Engineer: A tyrosine on a helix, followed by a leucine and a valine, marks the site on this Mobile element protein from Leuconostoc. The binder is a nanobody, numbered sequentially along its chain.

Target: MSKYSNEFKLMVVKEWLSGQNSLPELVKKYAINNDHAIREWRDEYLVTDSIGSKNHKSYSPEFKMTVLNYLETHSHSEAARHFAVFPSTTIGNWLRSYRIFGYQVGTAMG

Starting nanobody: QVQLVESGGGLVQPGGSLRLSCAASGFTFSKARFNWYRQVPGQGLEWVTSISTDGEIYYADSVKGRFTVSRDNPKSTVSLQMNSLKPEDTGVYYCMAREGGRRNGPHWGQGTQVTVSS

Predicted structure:
């Protein structure tokens, strides 16, 4: 459960995108812990046209492996944006599981 | 089935102009938000501009006043007019689309190279 409402996140993102405030100004104005959160909210909005949608997705093992292979040459944030997997910590969880369990997790994660 | 094809890239001198096109097929064009990103050498993908289903437009600070995005729903194309180009605008430009309602996407094009050099 996020500390911030979806409506608040969208308001902040739109203030940033409109040019009303710079990212440092928004962090200070709203006392947000770090600007990475605002960047992720922007990415989610620009990719999915929404923030915090209640779309429950089950990801196939094949899809997860595709995303993890993308990390060989891209960041977690880039992968989240590219595949529309939000929040990006979801990808981190998949990577951690793969490192612990390897190929067997690909099958069991389904 | 879903395709986004960018075109219009090339080599141009600083101060010059290019017009990129993104031709879209295989989904309901009028229900999709379009984004332009660019891959700058040695860096990650940088967001450039967005145009929503209702025509709301946003630009990255680095391109405001120089770039203009537009969409033509009957022709299923999105265009990016790039003026006053600078060497730092060099990169591979990608069109990305997502249809509302999360049925399809996100969909990415293959990219078009823009090189700004004397």

Analyst: The structures and binding effects are all computed estimates that only experiments could confirm. Each mutant is compared with the parent, the best design up to that point.

Engineer: What does Y58A do in the binder's CDR2?

Analyst: Predicted binding is much weaker. Tyr58 rests against target Leu17, and with alanine the complex cannot be modelled reliably. A methyl group probably falls short of that leucine.

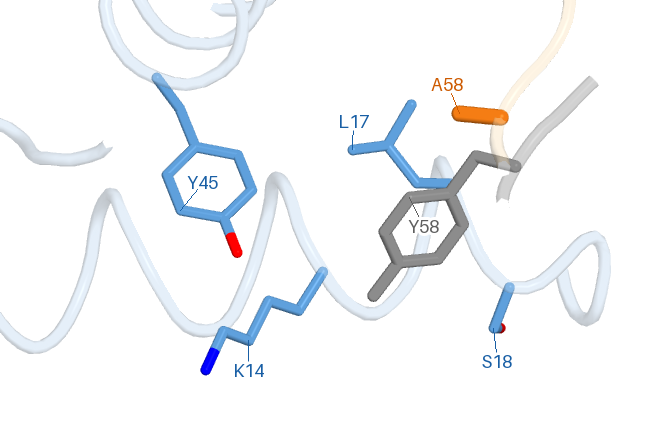
Y58A near target Leu17 and Tyr45, with the old side chain gray, the new one orange and target residues blue. Throughout, dashed lines are the polar contacts of just the one model drawn; only those that persist from model to model count as bonds in the text.

Engineer: And P106A, in CDR3?

Analyst: The modelled interface deteriorates sharply. Pro106 lies against target Phe83 and Ala84, while the mutant has no dependable placement. Proline offers a nonpolar ring and a constrained backbone, and either could matter.

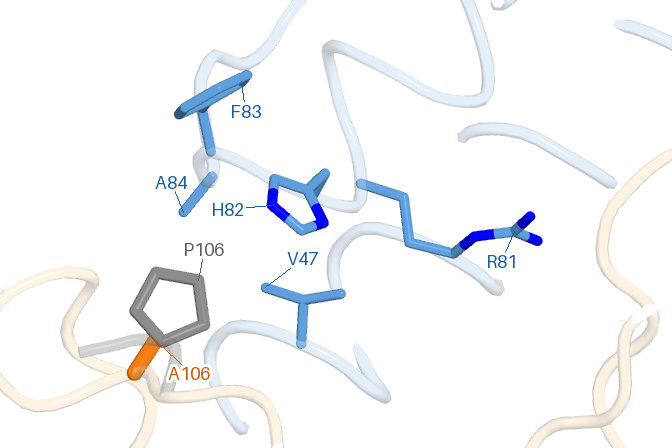
P106A laid onto the parent's pose, near target Phe83 and Ala84.

Engineer: What about P106Q?

Analyst: It comes out far behind in the prediction, with its position on the target uncertain. A flexible, polar glutamine seems a poor substitute beside target Phe83.

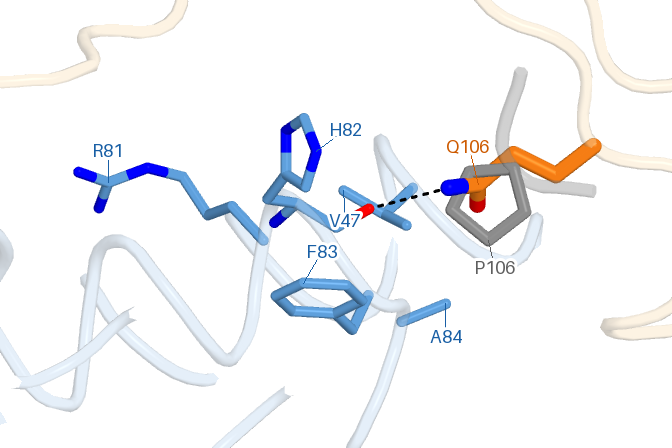
P106Q near target His82, Phe83 and Ala84.

Engineer: How does M96Y fare, also in CDR3?

Analyst: Predicted binding is weaker. Met96 touches target Val47, and a rigid tyrosine may not fit where methionine can bend. The mutant's pose is too uncertain to check that.

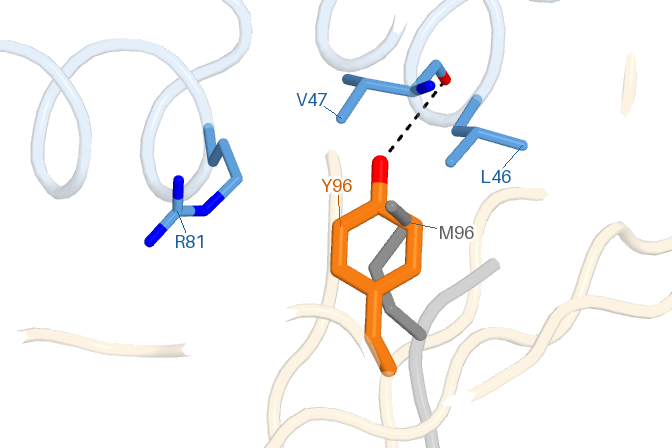
M96Y near target Leu46, Val47 and Arg81.

Engineer: What happens with P106L?

Analyst: The modelled interaction gets much weaker, and no reliable arrangement emerges. Leucine is nonpolar too, so hydrophobicity alone apparently cannot replace proline against target Phe83 and Ala84.

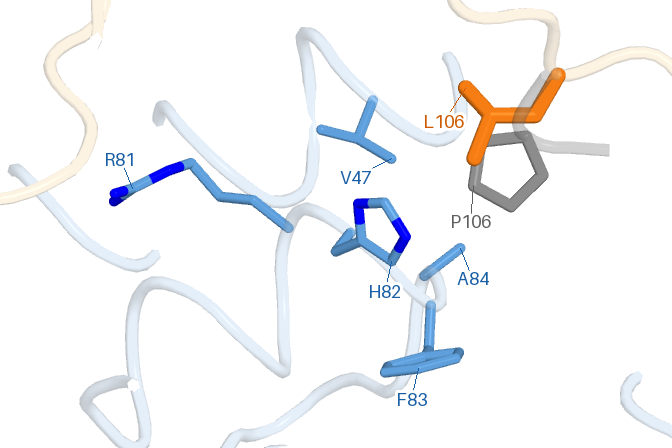
P106L near target Val47, Phe83 and Ala84.

Engineer: And R98F, in the same loop?

Analyst: Predicted binding is much stronger, and this mutant becomes the parent. Phe98 meets target Val47 and Thr48 just as arginine does, but an uncharged ring probably suits their methyl groups better. Elsewhere, binder Arg33 gains a hydrogen bond to the backbone of target Leu46, and binder Arg103 reaches target Asn55.

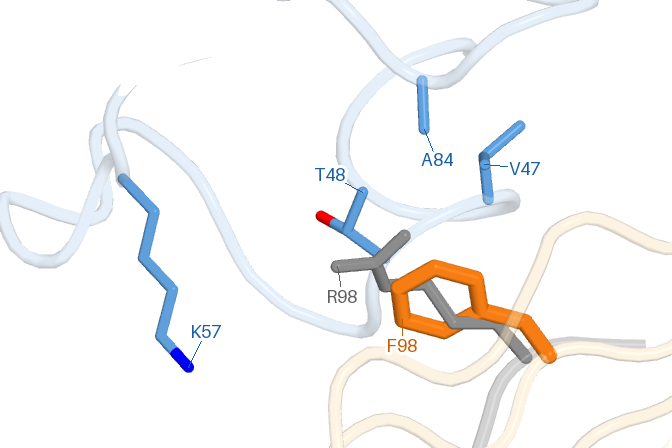
R98F near target Val47, Thr48 and Ala84.

Engineer: With Phe98 in place, what does P106G do?

Analyst: It falls far behind in the prediction, without a trustworthy pose. In this parent, Pro106 touches target Val47 as well as Phe83 and Ala84. Glycine removes that side chain and probably loosens the loop.

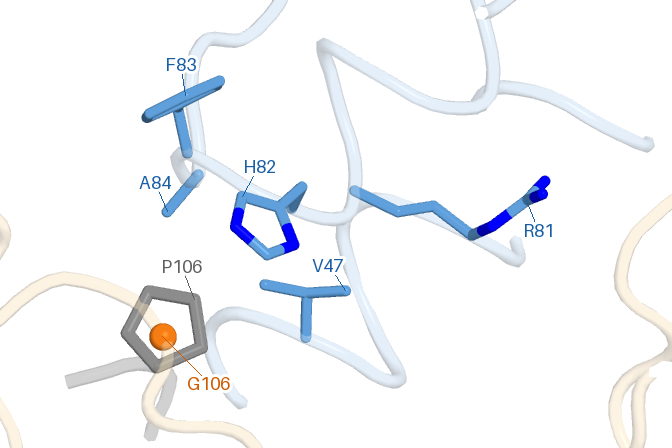
P106G near target Val47, Phe83 and Ala84.

Engineer: What about S52I, in CDR2?

Analyst: The modelled interface deteriorates greatly. Ser52 only grazes target Asp49, yet with isoleucine the binder's placement is uncertain. A branched, greasy side chain may crowd that charged neighbor.

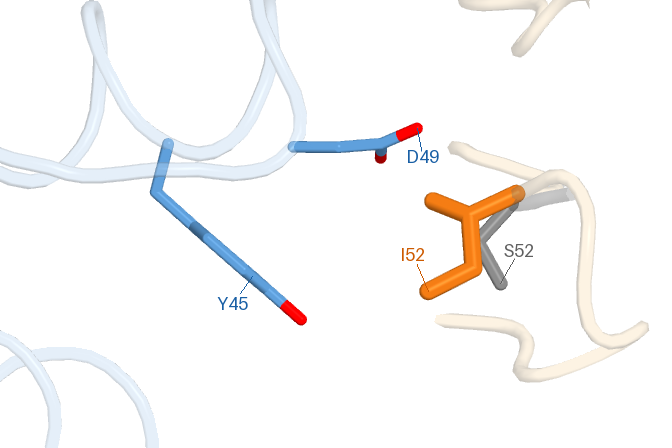
S52I near target Tyr45 and Asp49.

Engineer: And Y58P?

Analyst: Predicted binding is far weaker, with no convincing complex. Proline lacks the reach that brings Tyr58 to target Leu17, and it could also distort the binder's backbone.

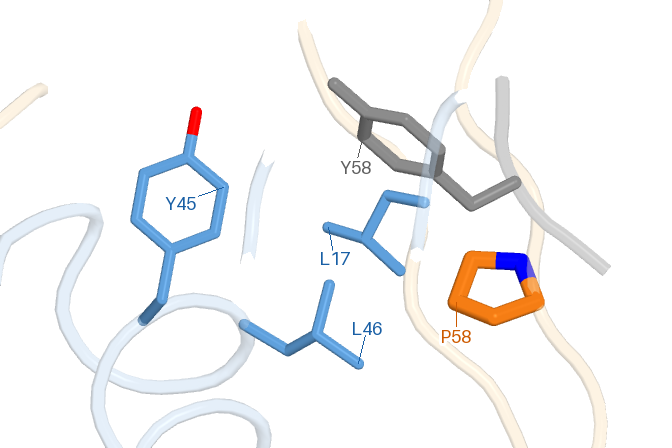
Y58P near target Leu17, Tyr45 and Leu46.

Engineer: How does R33T fare, in CDR1?

Analyst: The modelled interaction gets much weaker. Arg33 lies against target Leu46 and Asp49, bonding to the leucine's backbone and forming a salt bridge with the aspartate. Threonine has neither its length nor its charge, and the mutant finds no clear pose.

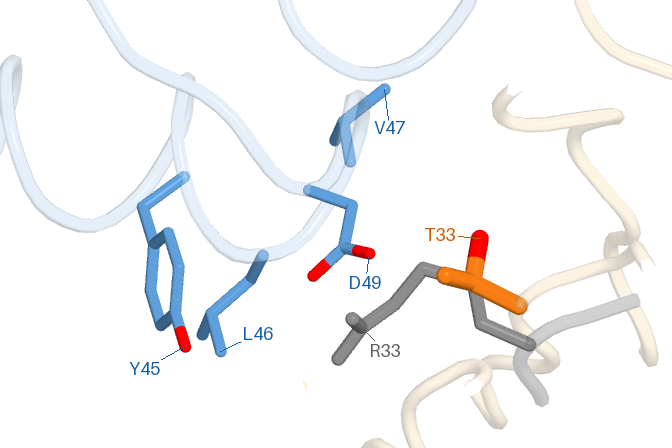
R33T near target Leu46 and Asp49.

Engineer: What about R33N?

Analyst: This mutant comes out far behind in the prediction, again with uncertain placement. Asparagine can donate hydrogen bonds, but it is short and cannot form a salt bridge with target Asp49.

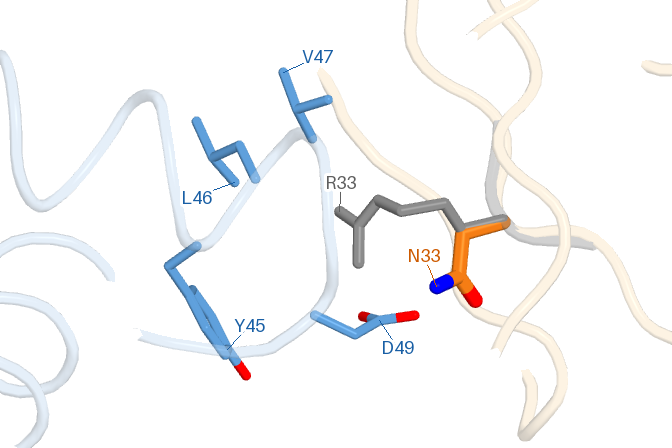
R33N laid onto the parent's pose, near target Leu46 and Asp49.

Engineer: And R33Y?

Analyst: Predicted binding is much weaker, and the pose is unresolved. Tyrosine supplies bulk and a hydroxyl but is neutral, like threonine and asparagine. That points to the positive charge facing target Asp49 as a likely requirement.

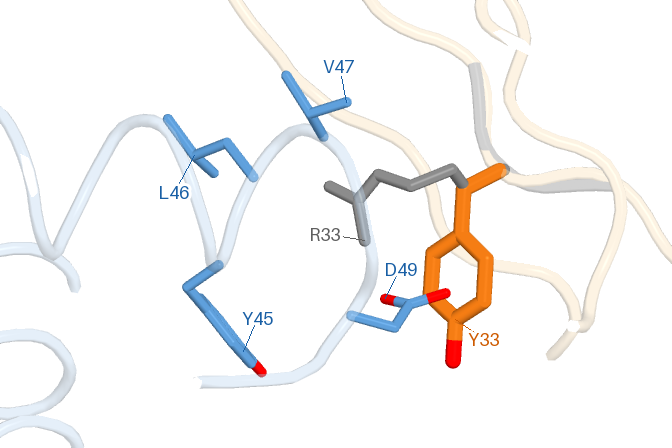
R33Y laid onto the parent's pose, near target Leu46 and Asp49.

Engineer: What does P106L do on the Phe98 parent?

Analyst: The modelled interface deteriorates sharply here too, leaving no dependable structure. With smaller, larger, polar and nonpolar replacements all behind, proline's shape or stiffness seems to be what suits target Val47, Phe83 and Ala84.

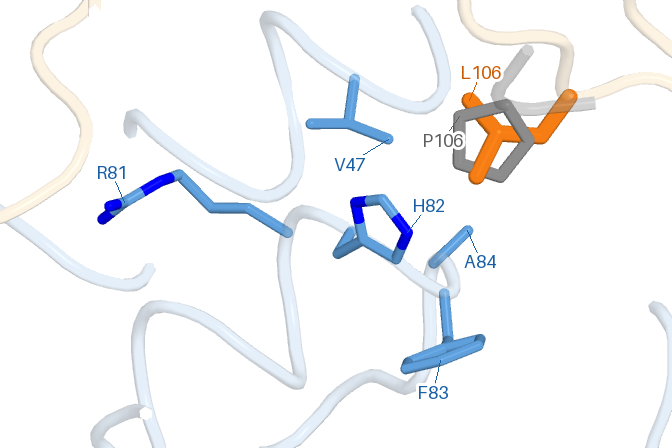
P106L on the Phe98 parent, near target Val47, Phe83 and Ala84.

Engineer: What about S52N?

Analyst: Predicted binding is weaker. Serine's light touch on target Asp49 gives way to an asparagine with no persistent target contact, and binder Arg103 loses target Asn55. Asparagine and isoleucine are both larger than serine, so space may be limited, though the contacts do not establish that.

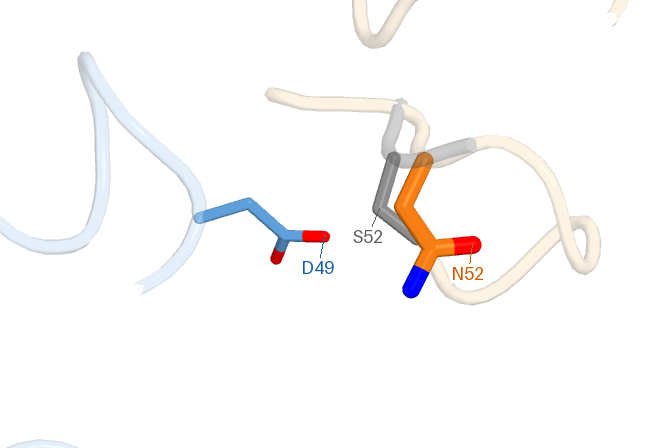
S52N near target Asp49.

Engineer: And S50K, also in CDR2?

Analyst: The modelled interface improves, making this the new parent. Ser50 hardly reaches target Leu46. Lys50 lies along it, hydrogen-bonds to the backbone of target Tyr45 and Leu46, and forms a salt bridge with target Asp49. A long chain with a positive tip plausibly suits this cluster of oxygens.

Other contacts shift too. Binder Tyr58 gains a hydrogen bond to target Tyr45, and binder Phe98 reaches target Ala84. Meanwhile, binder Arg33 gives up target Leu46, and binder Arg103 loses target Asn55.

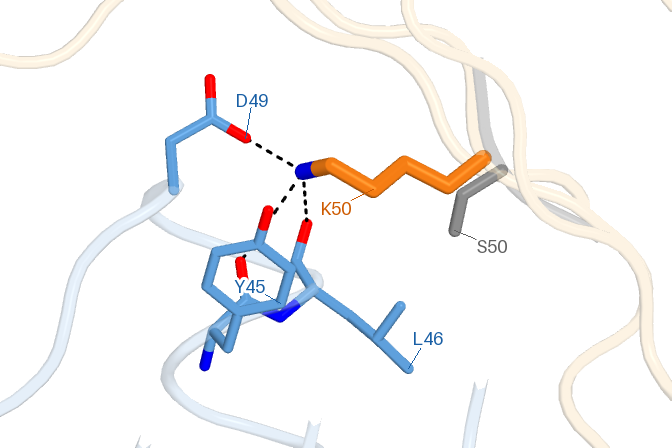
S50K near target Tyr45, Leu46 and Asp49.

Engineer: With Lys50 present, what does the reversal F98R do?

Analyst: The modelled interaction gets weaker, so Phe98 stays. The ring touches target Val47, Thr48 and Ala84, whereas arginine keeps only Val47. Binder Tyr58 also loses its hydrogen bond to target Tyr45. This supports the idea that the patch prefers a nonpolar partner.

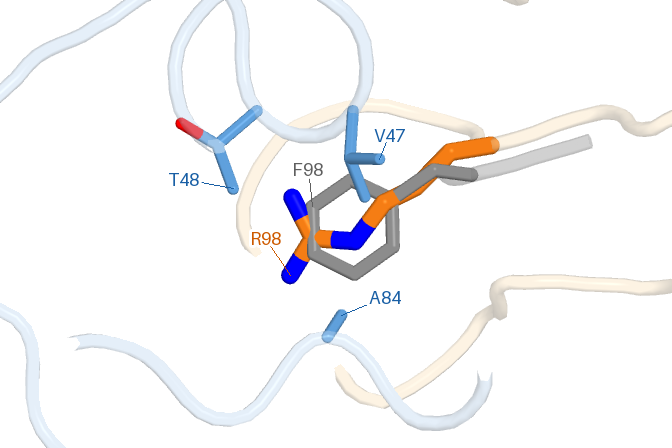
F98R near target Val47, Thr48 and Ala84.

Engineer: How about N35Q, at the edge of CDR1?

Analyst: Predicted binding is far weaker, and the complex has no reliable pose. Asn35 sits against target Leu46 and hydrogen-bonds to its backbone. Glutamine carries the same amide one carbon farther out, which probably spoils the geometry.

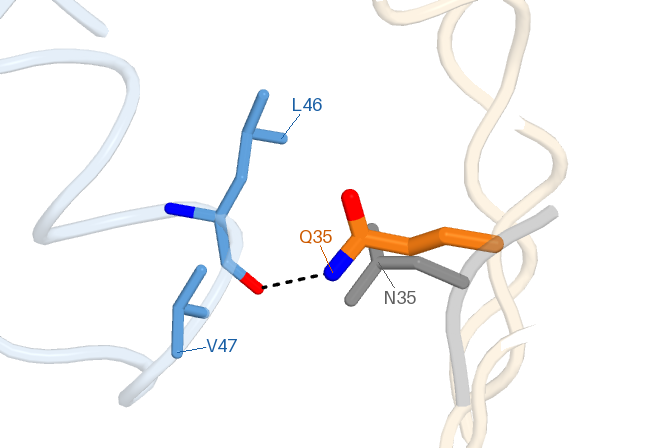
N35Q near target Leu46 and Val47.

Engineer: And Y58W?

Analyst: It comes out ahead in the prediction and is kept. Tyr58 contacts target Leu17 and Tyr45. Trp58 spreads across target Lys14, Leu17 and Ser18 while still hydrogen-bonding to Tyr45, and binder Glu56 gains a hydrogen bond to that same tyrosine. Given the alanine and proline results, a broad aromatic surface seems to suit this helix.

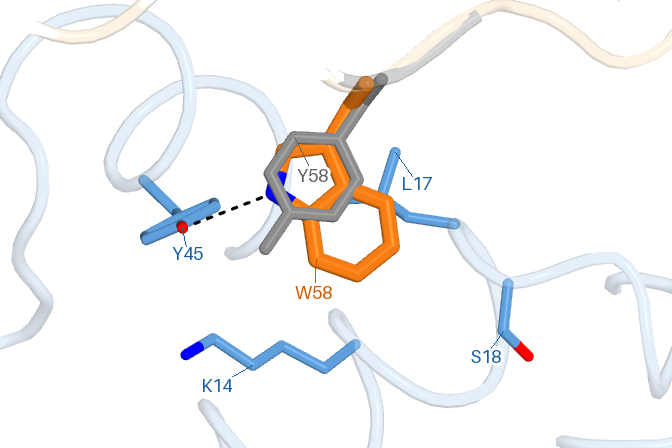
Y58W near target Lys14, Leu17, Ser18 and Tyr45.

Engineer: Which design is best overall?

Analyst: The one carrying R98F, S50K and Y58W. Its predicted binding is much stronger than the starting nanobody's, and its interface is modelled with confidence.

Final nanobody: QVQLVESGGGLVQPGGSLRLSCAASGFTFSKARFNWYRQVPGQGLEWVTKISTDGEIWYADSVKGRFTVSRDNPKSTVSLQMNSLKPEDTGVYYCMAFEGGRRNGPHWGQGTQVTVSS

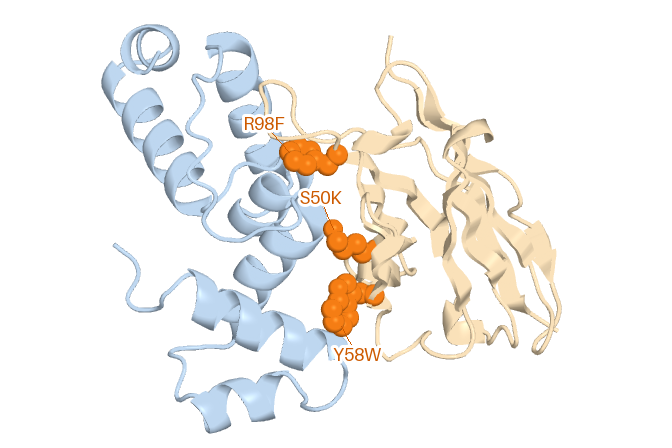
The final complex, with the target pale blue, the binder pale orange and the side chains that differ from the start as orange spheres.

Engineer: So what does this target want from a binder?

Analyst: The predictions favor positive charge facing target Asp49, from binder Arg33 and Lys50, and hydrogen bonds to the backbone of target Leu46, from binder Asn35 and Lys50. They favor aromatic rings on either side: binder Trp58 against target Leu17 and its neighbors, and binder Phe98 against target Val47, Thr48 and Ala84. Binder Pro106 and Met96 do better than the replacements tried.

The binder's framework also makes contacts, though no edit tests them. Its Trp47 meets target Leu17 and Leu46, its Tyr37 and Leu45 meet target Arg81, and its Trp108 bonds to target His82.

On the binder, the predictions argue against a neutral residue at 33, a longer amide at 35, more bulk at 52, a small side chain at 58, tyrosine at 96, arginine at 98, and giving up the proline at 106.